# Designing an antibody against a Bacteroidota carrier domain

A tyrosine in one of the target's loops is the landmark of this site, with the starting antibody's second heavy-chain loop gathered around it. The target is a carrier domain-containing protein from Bacteroidota, possibly just one domain of it, and the binder is an antibody Fv. Every structure and every conclusion about binding here is computed rather than measured.

Target sequence: MDILNLIYESIDEINLDLESGKQIEKREDAILFGANSNLDSMGLVNLITIVEQKIEDITGEFISIADERAMSMEYNPFSDVSSLKKHVEMLLDENKN

Starting antibody: VH: QVQLQQSAAELARPGASVKMSCKASGYTFTEHSIHWVKQRPGQGLEWIGYIQPEKDRTEYNQNFKDKTTLTADKSSSTAYMQLNSLTSEDSAVYYCARKGESGALAYWGQGTLVTVSA VL: DIVLTQSPASLAVSLGQRATISCRASESLQLFGVQAMNWFQQTPGQPPKLLIYGVSNLESGVPARFSGSGSGTDFSLNIHPMEEDDTAMYFCQQYLFFIGTFGGGTKLEIK

Folding the sequences together gives this model.
Amino acid sequence: MDILNLIYESIDEINLDLESGKQIEKREDAILFGANSNLDSMGLVNLITIVEQKIEDITGEFISIADERAMSMEYNPFSDVSSLKKHVEMLLDENKN
Amino acid sequence: QVQLQQSAAELARPGASVKMSCKASGYTFTEHSIHWVKQRPGQGLEWIGYIQPEKDRTEYNQNFKDKTTLTADKSSSTAYMQLNSLTSEDSAVYYCARKGESGALAYWGQGTLVTVSA
Amino acid sequence: DIVLTQSPASLAVSLGQRATISCRASESLQLFGVQAMNWFQQTPGQPPKLLIYGVSNLESGVPARFSGSGSGTDFSLNIHPMEEDDTAMYFCQQYLFFIGTFGGGTKLEIK
């Protein structure tokens, strides 16, 4: 499973509903949620929901990406594409076991 | 017991920079982020950002990203905040804080007063 | 950015009575089943002290006369019975995914 491409596809879907000046670039360092972010809280919810749906479609299993663990981390896992990718990879690795 | 000891008050001129410290003890410094909060006299609280010492990872409130620089020194268990291009709007008490087990900011330093005057 | 609006700005309550402080968020704080609303007490010359986390959970060492409630955009801190030591400023705070904001504060004092 290509997690980076899955995130880019999810970005393409949310960009359909965003103004052209607020669209998210498909780069590993693209800002998602944080200072100077193009997403508000609802935009983040939409992106995460799409990513979760795509993972479930591929694996047959639902994996919750934004939960109490994410809120308890010492850093923001949703700050940019690279951070989200690493968080998803960690969650998928735990689920295999 | 977790303690955050902040540096002494600063008096500075407009346009200058100041750097304050937050020395942590009672826990493993690299395991927890240090958050910074601004409070102007008689006013509310503004979250500035955090630094994660293990990775030197920072996140900033948009209003402070061009004003502040957060750093950490693992060897001395000390976090630092530098304020640049000082104006009277920067006169405030600045707190460092750490999350408790609940994920909320349970541990606070005593604050560092910064006064900017001509 | 999420804006937190506290009301009232100032409140005087008789000893033994109930004090209620409201905090309204500009957006729902209930994301993914998680609500990140915290309450702090601050006496003059002291740092903020955490009272309530996650809407309604008491921080260790906080008296049971403090309680928190709410969901979505509307949250409350209750103090019952009001005691002299409760004279302070009170702040609500949301901390959704490390983008924290505070309410403007409520000054609470004995009537």
């Amino acid at each position: 499973m290509d997690i980076l491409n899955l995130i880019y596809e999810s970005i393409d879907e949310i960009n359909l509903d965003l103004e052209s000046g607020k669209q998210i670039e498909k780069r590993e360092d693209a800002i998602l949620f944080g200072a100077n972010s193009n997403l508000d809280s609802m935009g983040l919810v939409n992106l995460i929901t799409i990513v979760e749906q795509k993972i479930e479609d591929i694996t047959g299993e639902f994996i919750s990406i934004a939960d109490e663990r994410a809120m308890s981390m010492e850093y923001n896992p949703f700050s940019d594409v690279s951070s989200l990718k690493k968080h998803v990879e960690m969650l998928l690795d735990e689920n295999k076991n | 017991q977790v303690q955050l000891q902040q540096s002494a008050a600063e008096l500075a001129r407009p346009g200058a920079s100041v750097k304050m410290s937050c020395k942590a003890s009672g826990y493993t410094f690299t395991e927890h982020s240090i958050h910074w909060v601004k409070q102007r006299p008689g006013q509310g609280l503004e979250w500035i950002g955090y630094i994660q010492p293990e990775k030197d990872r920072t996140e900033y409130n948009q209003n402070f990203k061009d004003k502040t620089t957060l750093t950490a020194d693992k060897s001395s268990s000390t976090a630092y905040m530098q304020l640049n291009s000082l104006t009277s709007e920067d006169s405030a008490v600045y707190y460092c804080a750490r999350k408790g087990e609940s994920g909320a900011l349970a541990y606070w330093g005593q604050g560092t007063l910064v006064t900017v005057s001509a | 950015d999420i804006v937190l609006t506290q009301s009232p700005a100032s409140l005087a309550v008789s000893l033994g009575q109930r004090a209620t402080i409201s905090c309204r968020a500009s957006e729902s704080l209930q994301l993914f089943g998680v609500q990140a609303m915290n309450w702090f007490q601050q006496t003059p010359g002291q740092p903020p002290k955490l009272l309530i986390y996650g809407v309604s959970n008491l921080e260790s060492g906080v008296p049971a006369r403090f309680s928190g409630s709410g969901s979505g955009t509307d949250f409350s801190l209750n103090i019952h019975p009001m005691e002299e030591d409760d004279t302070a400023m009170y702040f609500c705070q949301q901390y959704l995914f490390f983008i924290g904001t505070f309410g403007g504060g409520t000054k609470l004092e004995i009537k």

Antibody residues are marked HC (heavy chain) or LC (light chain) and numbered sequentially along each chain; unmarked residues belong to the target. Each mutant is built on and compared with the baseline, the best design so far.

## HC H32K/Y50T/E59D and LC F98I

HC H32 hydrogen-bonds to E74, HC Y50 rests on Y75 and bonds to the N76 backbone, and HC E59 bonds to S79. LC F98 lies along M73 to N76. What happens when all four change?

Prediction: The mutant is a far poorer predicted binder and yields no reliable pose. Removing so many rings from one target loop may cost too much surface, though no single replacement can be blamed.

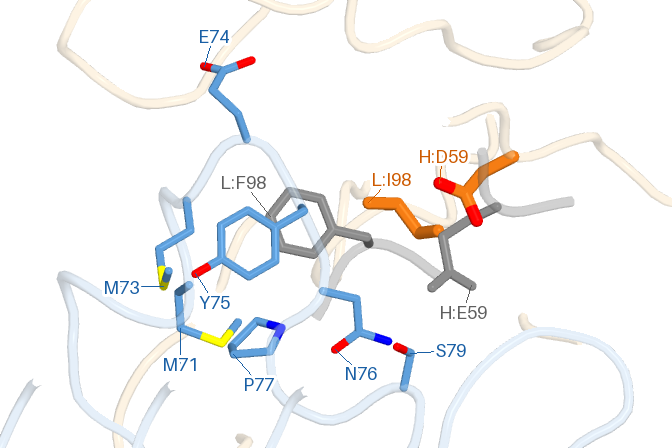
LC F98I and HC E59D near M73 to P77 and S79, with old side chains gray, new ones orange and target residues blue. Here and below, any dashes link polar atoms that lie close in one sampled model; some don't hold up in repeat predictions, and the text doesn't count them.

## LC F97Y/F98L/I99T

In CDR-L3, LC F97 touches F33, L44, M71 and F78, LC F98 covers M73 to N76, and LC I99 meets F33 and G34. How does a reworked loop fare?

Prediction: Predicted affinity falls steeply, and the complex cannot be modelled with confidence. A hydroxyl among hydrophobic residues or the loss of the LC F98 ring could be responsible.

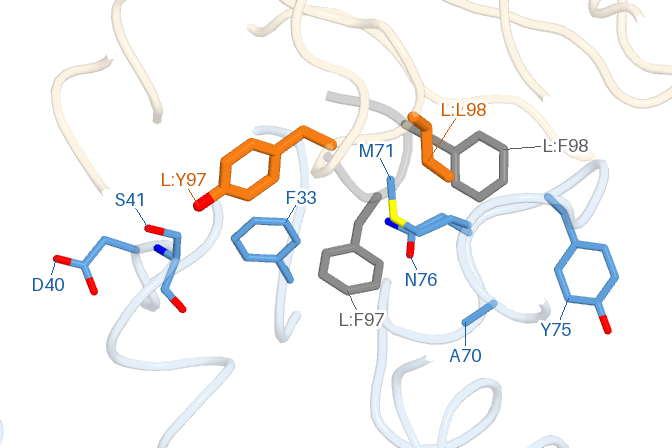
LC F97Y/F98L laid onto the baseline pose near F33, M71, Y75 and N76.

## HC G103A and LC I99Q

HC G103, in CDR-H3, has no consistent contact, while LC I99 sits against F33 and G34. What do an added methyl and an amide do?

Prediction: The pair is predicted to boost binding and becomes the baseline. HC A103 reaches S72 and LC Q99 rests on A35, although LC E27 loses its bond to S41 and LC L31 leaves V45. Alanine may fill a small gap, and glutamine may suit a loop edge, but their effects cannot be separated.

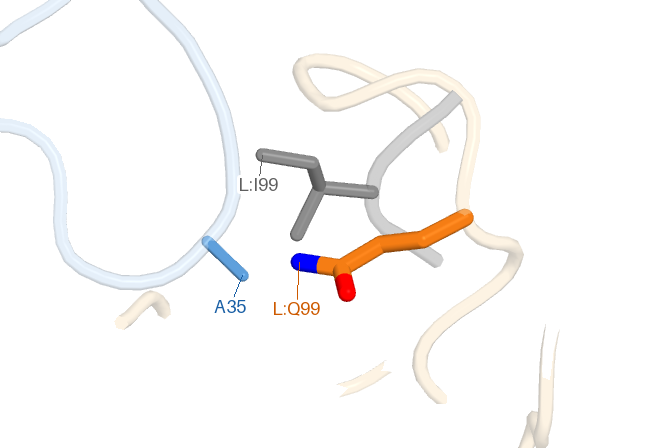
LC I99Q beside A35, with the old binder laid onto the new pose.

## HC S33R/Q52L/E59N and LC Q99W

HC S33 hydrogen-bonds with E74, HC Q52 grazes E74 and Y75, HC E59 brushes G34, N76 and S79, and LC Q99 touches A35. How does this set compare?

Prediction: It is predicted to be severely damaging, leaving no dependable pose. Arginine and tryptophan may be too bulky for the places they inherit.

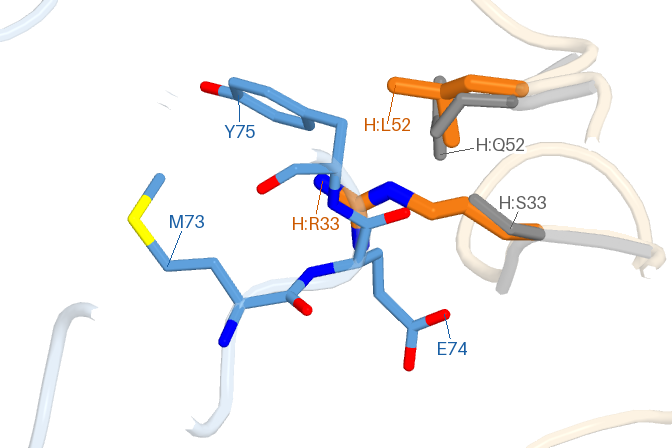
HC S33R/Q52L laid onto the baseline pose near M73, E74 and Y75.

## HC R57K and LC F32L/F97Y/F98Y

HC R57 lies on Y75 and bonds to S79, S83 and the N76 backbone. LC F32 nestles among residues including L44, V45, A66 and M71. LC F97 touches F33 and G34, and LC F98 touches A70, M71, N76 and P77. What do chemically similar substitutes do?

Prediction: The mutant is predicted to bind far worse, with no trustworthy pose. Lysine offers fewer hydrogen-bonding directions than arginine, and the new hydroxyls may lack partners, so modest changes could add up.

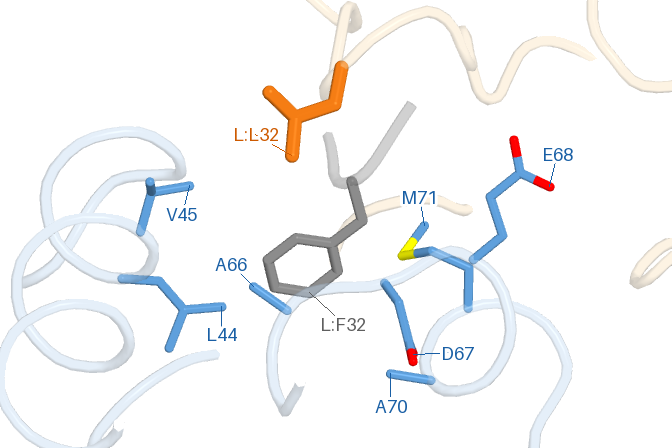
LC F32L laid onto the baseline pose near L44, V45, A66 and M71.

## LC Q30E/F32Y

In CDR-L1, LC Q30 skims S41, and LC F32 occupies the largely hydrophobic patch around L44, V45, A66 and M71. What follows from adding a charge and a hydroxyl?

Prediction: Predicted affinity falls. LC E30 has no lasting contact, LC Y32 keeps only A66 and M71, and LC V34 loses M71. Gains elsewhere, including an HC E59 bond to N76, do not compensate. The hydroxyl may prevent the ring from settling as deeply.

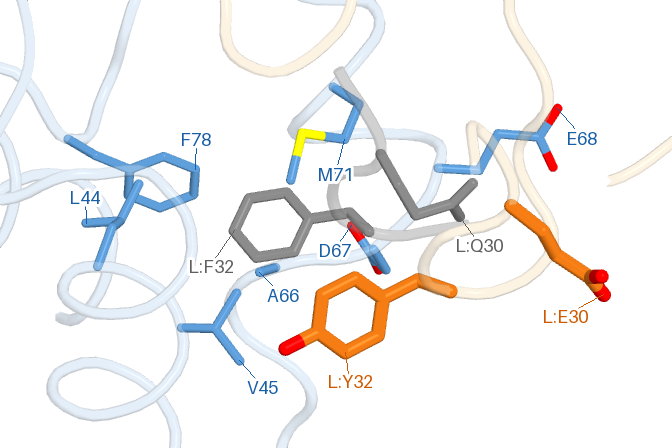
LC Q30E/F32Y near L44, V45, A66 and M71.

## HC K99V

HC K99, in CDR-H3, hydrogen-bonds to the M73 backbone. What does valine do in its place?

Prediction: This replacement alone is predicted to diminish binding sharply, and no convincing pose emerges. Lysine's long reach and amine probably help anchor the target loop, and valine has neither.

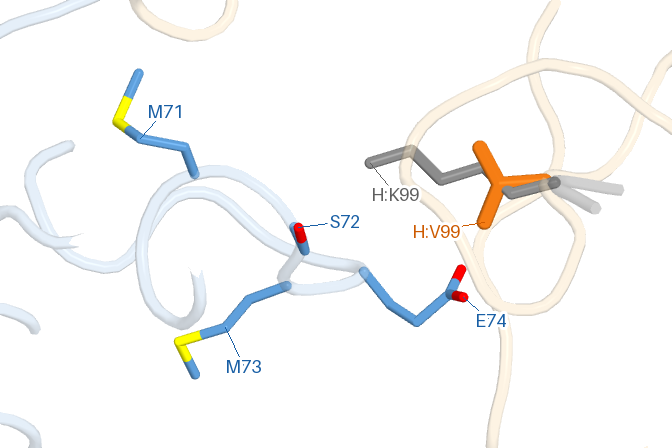
HC K99V near M71, S72, M73 and E74.

## HC Y50K and LC G33E

HC Y50 presses on Y75 and bonds to the N76 backbone, while LC G33 only just reaches E68. How do charged residues fare here?

Prediction: The mutant is a much poorer predicted binder, and its placement is uncertain. Lysine gives up the aromatic surface, while glutamate may be repelled by this acidic target.

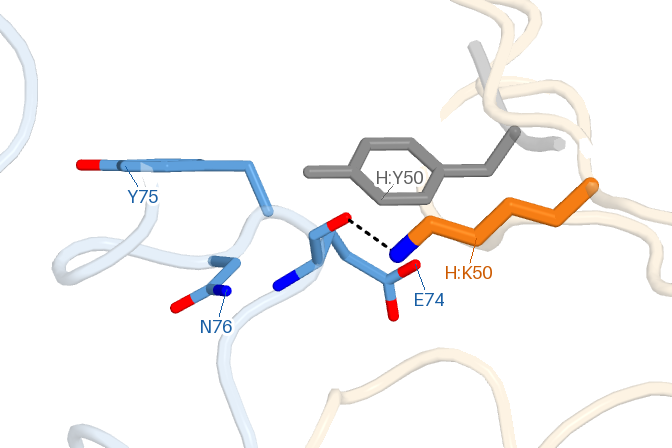
HC Y50K near E74, Y75 and N76.

## LC F97L

LC F97 contacts F33 and G34 in the baseline. Does it matter whether this residue is aromatic?

Prediction: Leucine is predicted to be tolerated, with little change, and the baseline stays. LC L97 touches F33, M71 and F78, while HC Q62 loses its bond to N36. In this setting, hydrophobic bulk appears sufficient.

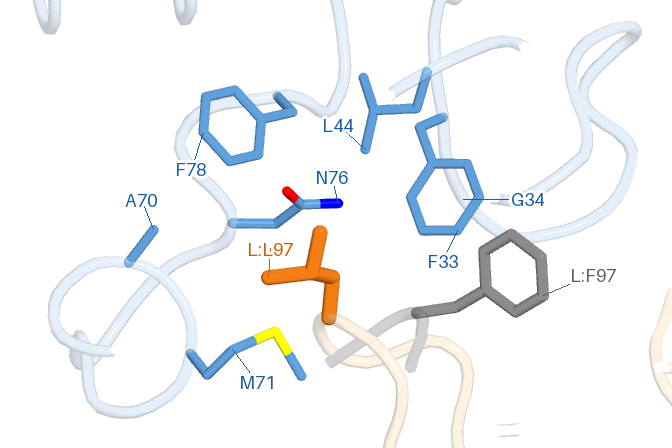
LC F97L near F33, M71 and F78.

## HC R57W/K99I and LC L31I/G33R

HC R57 rests on Y75 and bonds to N76, S79 and S83, and HC K99 bonds to the M73 backbone. LC L31 touches F33, S41 and M71, and LC G33 grazes E68. What is the net effect?

Prediction: The combination is predicted to diminish binding, and the pose shifts. HC W57 keeps only Y75, HC I99 lies against E74, and LC I31 meets V45. LC R33 touches F62 and forms a salt bridge with E52, but the hydrogen bonds lost at the replaced HC positions probably outweigh it.

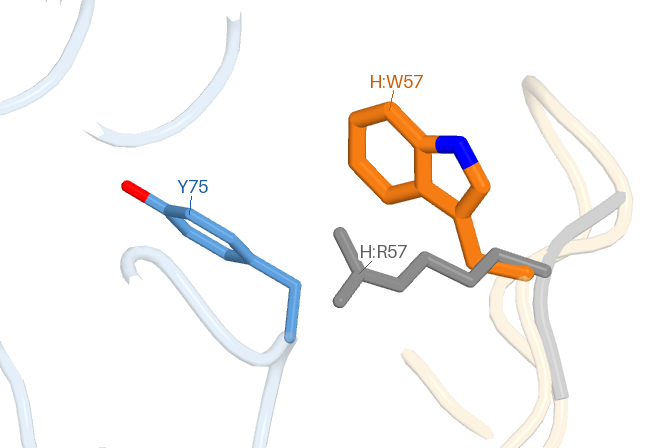
HC R57W beside Y75, with the old binder laid onto the new pose.

## LC F32R/V34L/Q35R

LC F32 sits in the patch around V45, A66 and M71, LC V34 touches E68 and M71, and LC Q35 has no regular partner. How does this CDR-L1 compare?

Prediction: Predicted affinity rises, and the mutant becomes the baseline. LC R32 lies across V45, hydrogen-bonds to T49 and forms a salt bridge with E52. LC L34 adds D67, the LC R35 backbone bonds to E68, and HC Q62 engages A35 and N36. Positive charge plausibly suits this acidic surface, though the replacements share the credit.

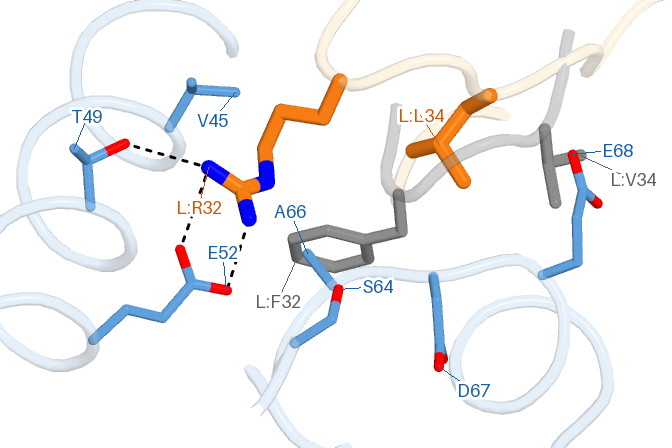
LC F32R/V34L near V45, T49, E52, D67 and E68, with the old binder laid onto the new pose.

## HC S33D/Y50G/R57H/S102N

HC S33 bonds with E74, and HC Y50 engages Y75 and the N76 backbone. HC R57 now only brushes Y75 and S83, as HC S102 does S72. What do these replacements bring?

Prediction: The mutant is predicted to bind much worse, in a shifted pose. HC D33 lies against M73, and the other new residues hardly reach the target. An acid placed near E74 and the missing tyrosine ring may both dislodge the loop.

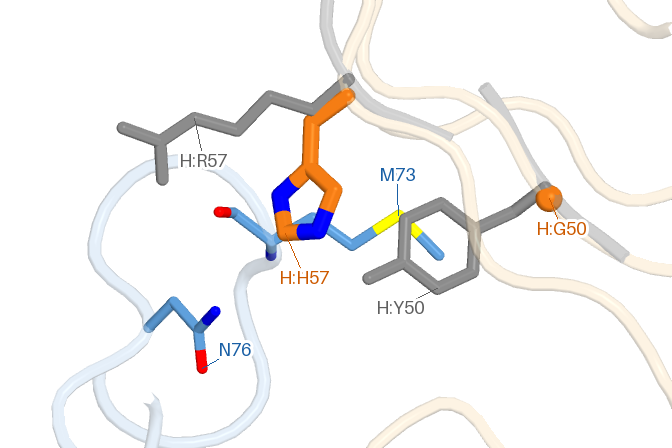
HC Y50G/R57H near M73 and N76, with the old binder laid onto the new pose.

## LC R32Y/Y95R

LC R32 engages V45, T49 and E52, while LC Y95 grazes M71. What happens when tyrosine and arginine trade places?

Prediction: The exchange is predicted to be damaging. LC Y32 touches V45 and A66 and still bonds to T49, and LC R95 pairs with E68. The E52 salt bridge disappears, along with the LC F97 backbone bond to N76. Where the charge sits seems to matter.

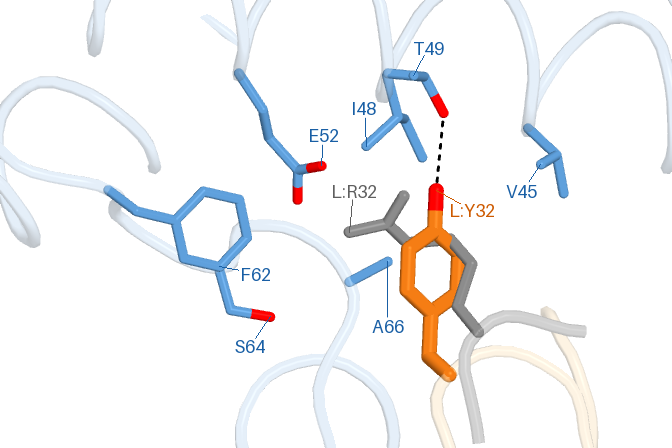
LC R32Y near V45, T49, E52 and A66.

## HC Q52Y

HC Q52, in CDR-H2, rests against Y75. What does an aromatic ring do here?

Prediction: The replacement is predicted to be advantageous and joins the baseline. HC Y52 covers both E74 and Y75. Its broader surface probably explains the gain, even though HC A103 leaves M71 and LC F97 loses its backbone bond to N76.

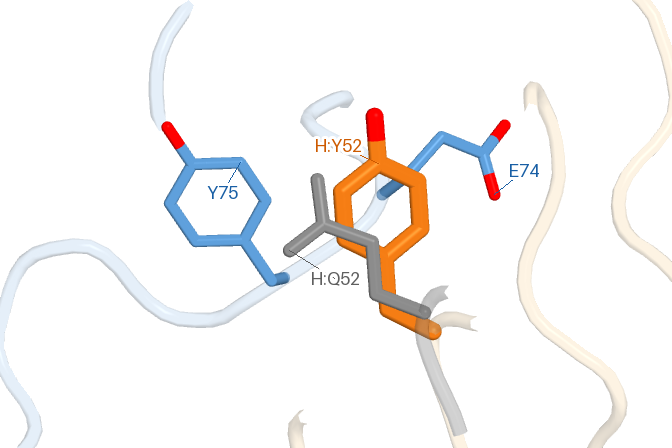
HC Q52Y beside E74 and Y75.

## HC S33A and LC R32F/Q99L

HC S33 bonds with E74. LC R32 touches V45 and makes polar contacts with T49, E52 and the A66 backbone, and LC Q99 meets F33 and G34. How do nonpolar substitutes fare?

Prediction: The mutant is a poorer predicted binder. HC A33 retains only the bond from its own backbone to E74, LC F32 touches V45, I48 and A66, and LC L99 keeps G34. HC R57 also loses its hydrogen bonds. Hydrophobic contact apparently cannot repay these polar losses.

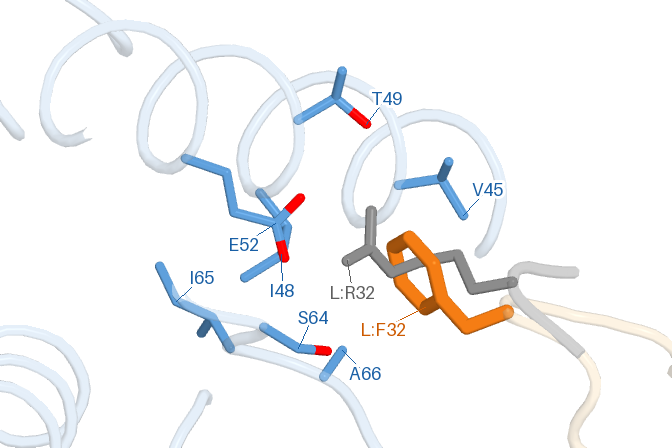
LC R32F near V45, I48, T49, E52 and A66.

## HC K55L and LC L31V/V55I/Y95D

HC K55 hydrogen-bonds to Y75, and LC L31 touches M42 and V45. LC V55 has no consistent contact, and LC Y95 skims M71. What is their combined effect?

Prediction: The mutant is predicted to bind better and becomes the baseline. HC L55 lies against Y75, LC V31 keeps V45, and LC F97 regains its backbone bond to N76. Neither LC I55 nor LC D95 has a steady partner. Leucine may suit the Y75 ring, but the contacts do not clearly explain the gain.

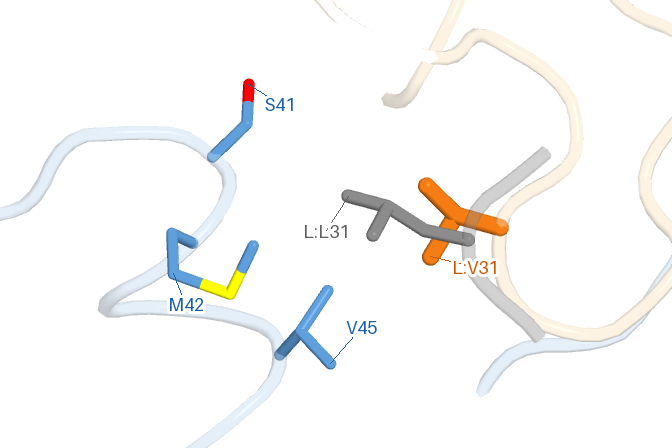
LC L31V near S41, M42 and V45.

## LC R32Y/R35Q

LC R32 engages V45, T49, E52 and A66, while LC R35 lightly touches E68. What do neutral polar residues do instead?

Prediction: Predicted affinity falls sharply. LC Y32 makes extensive contact, including hydrogen bonds to T49 and E52, but no salt bridge. LC Q35 has no steady contact, LC L34 leaves M71, and HC K99 loses a bond to the M71 backbone. Losing positive charge near an acidic surface is a likely cause.

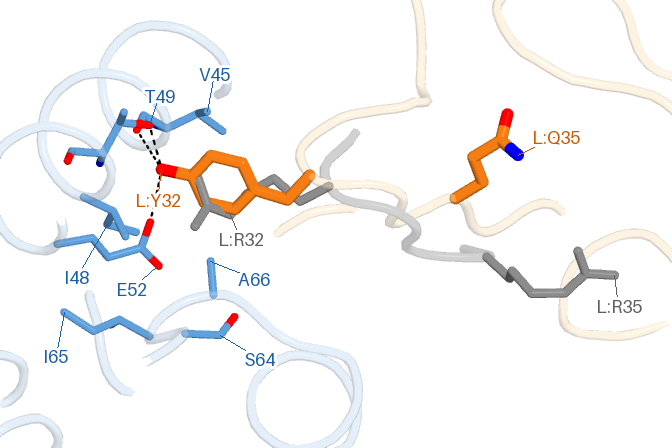
LC R32Y/R35Q near V45, I48, T49 and E52.

## HC L55F and LC R35P/F97L

HC L55 rests on Y75, and LC R35 grazes E68. LC F97 touches F33, L44, V45, M71 and F78, and its backbone bonds to N76. How does this combination fare?

Prediction: The mutant is predicted to bind far worse. HC F55 keeps Y75, and LC P35 has no lasting contact. LC L97 touches F33, S41, L44 and M71 but loses V45, F78 and N76. Since LC F97L was tolerated in an earlier baseline, suspicion falls on proline, which removes a charge and may distort CDR-L1, though this is not isolated.

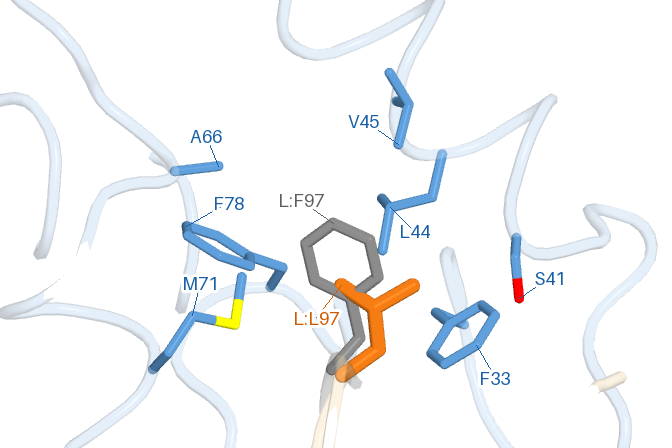
LC F97L near F33, S41, L44, M71 and F78.

## The final design

The best design carries HC Q52Y/K55L/G103A and LC L31V/F32R/V34L/Q35R/V55I/Y95D/I99Q. It is a far better predicted binder than the start, and its interface is modelled with confidence.

Final sequence: VH: QVQLQQSAAELARPGASVKMSCKASGYTFTEHSIHWVKQRPGQGLEWIGYIYPELDRTEYNQNFKDKTTLTADKSSSTAYMQLNSLTSEDSAVYYCARKGESAALAYWGQGTLVTVSA VL: DIVLTQSPASLAVSLGQRATISCRASESLQVRGLRAMNWFQQTPGQPPKLLIYGISNLESGVPARFSGSGSGTDFSLNIHPMEEDDTAMYFCQQDLFFQGTFGGGTKLEIK

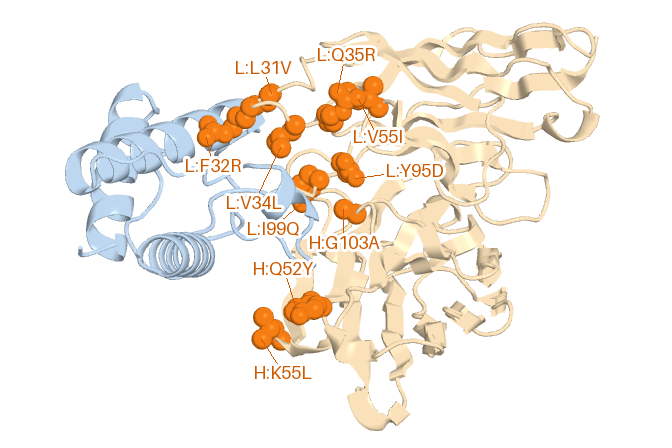
The final complex, with the target pale blue, the binder pale orange and side chains that differ from the start as orange spheres.

## What this target wants

Around Y75, the predictions favor aromatic rings at HC Y50 and HC Y52, with HC L55 and HC R57 alongside. They also favor hydrogen-bonding side chains along that loop: HC H32 and HC S33 at E74, HC K99 at the M71 and M73 backbone, and HC R57 and HC E59 near S79. Single replacements support HC Y52 and HC K99 most directly.

On the light chain, they favor hydrophobic residues around M71, supplied by LC L34, LC F97 and LC F98. They also favor positive charge in CDR-L1, with LC R32 reaching E52 and LC R35 near E68, although both are only tested in combinations.

The predictions argue against shortening HC K99 to a hydrophobic residue, removing the HC Y50 ring or neutralizing the CDR-L1 arginines. Mutants with bulk or charge at HC S33, or with hydroxyls added to the CDR-L3 rings, also fare badly, though always alongside other changes.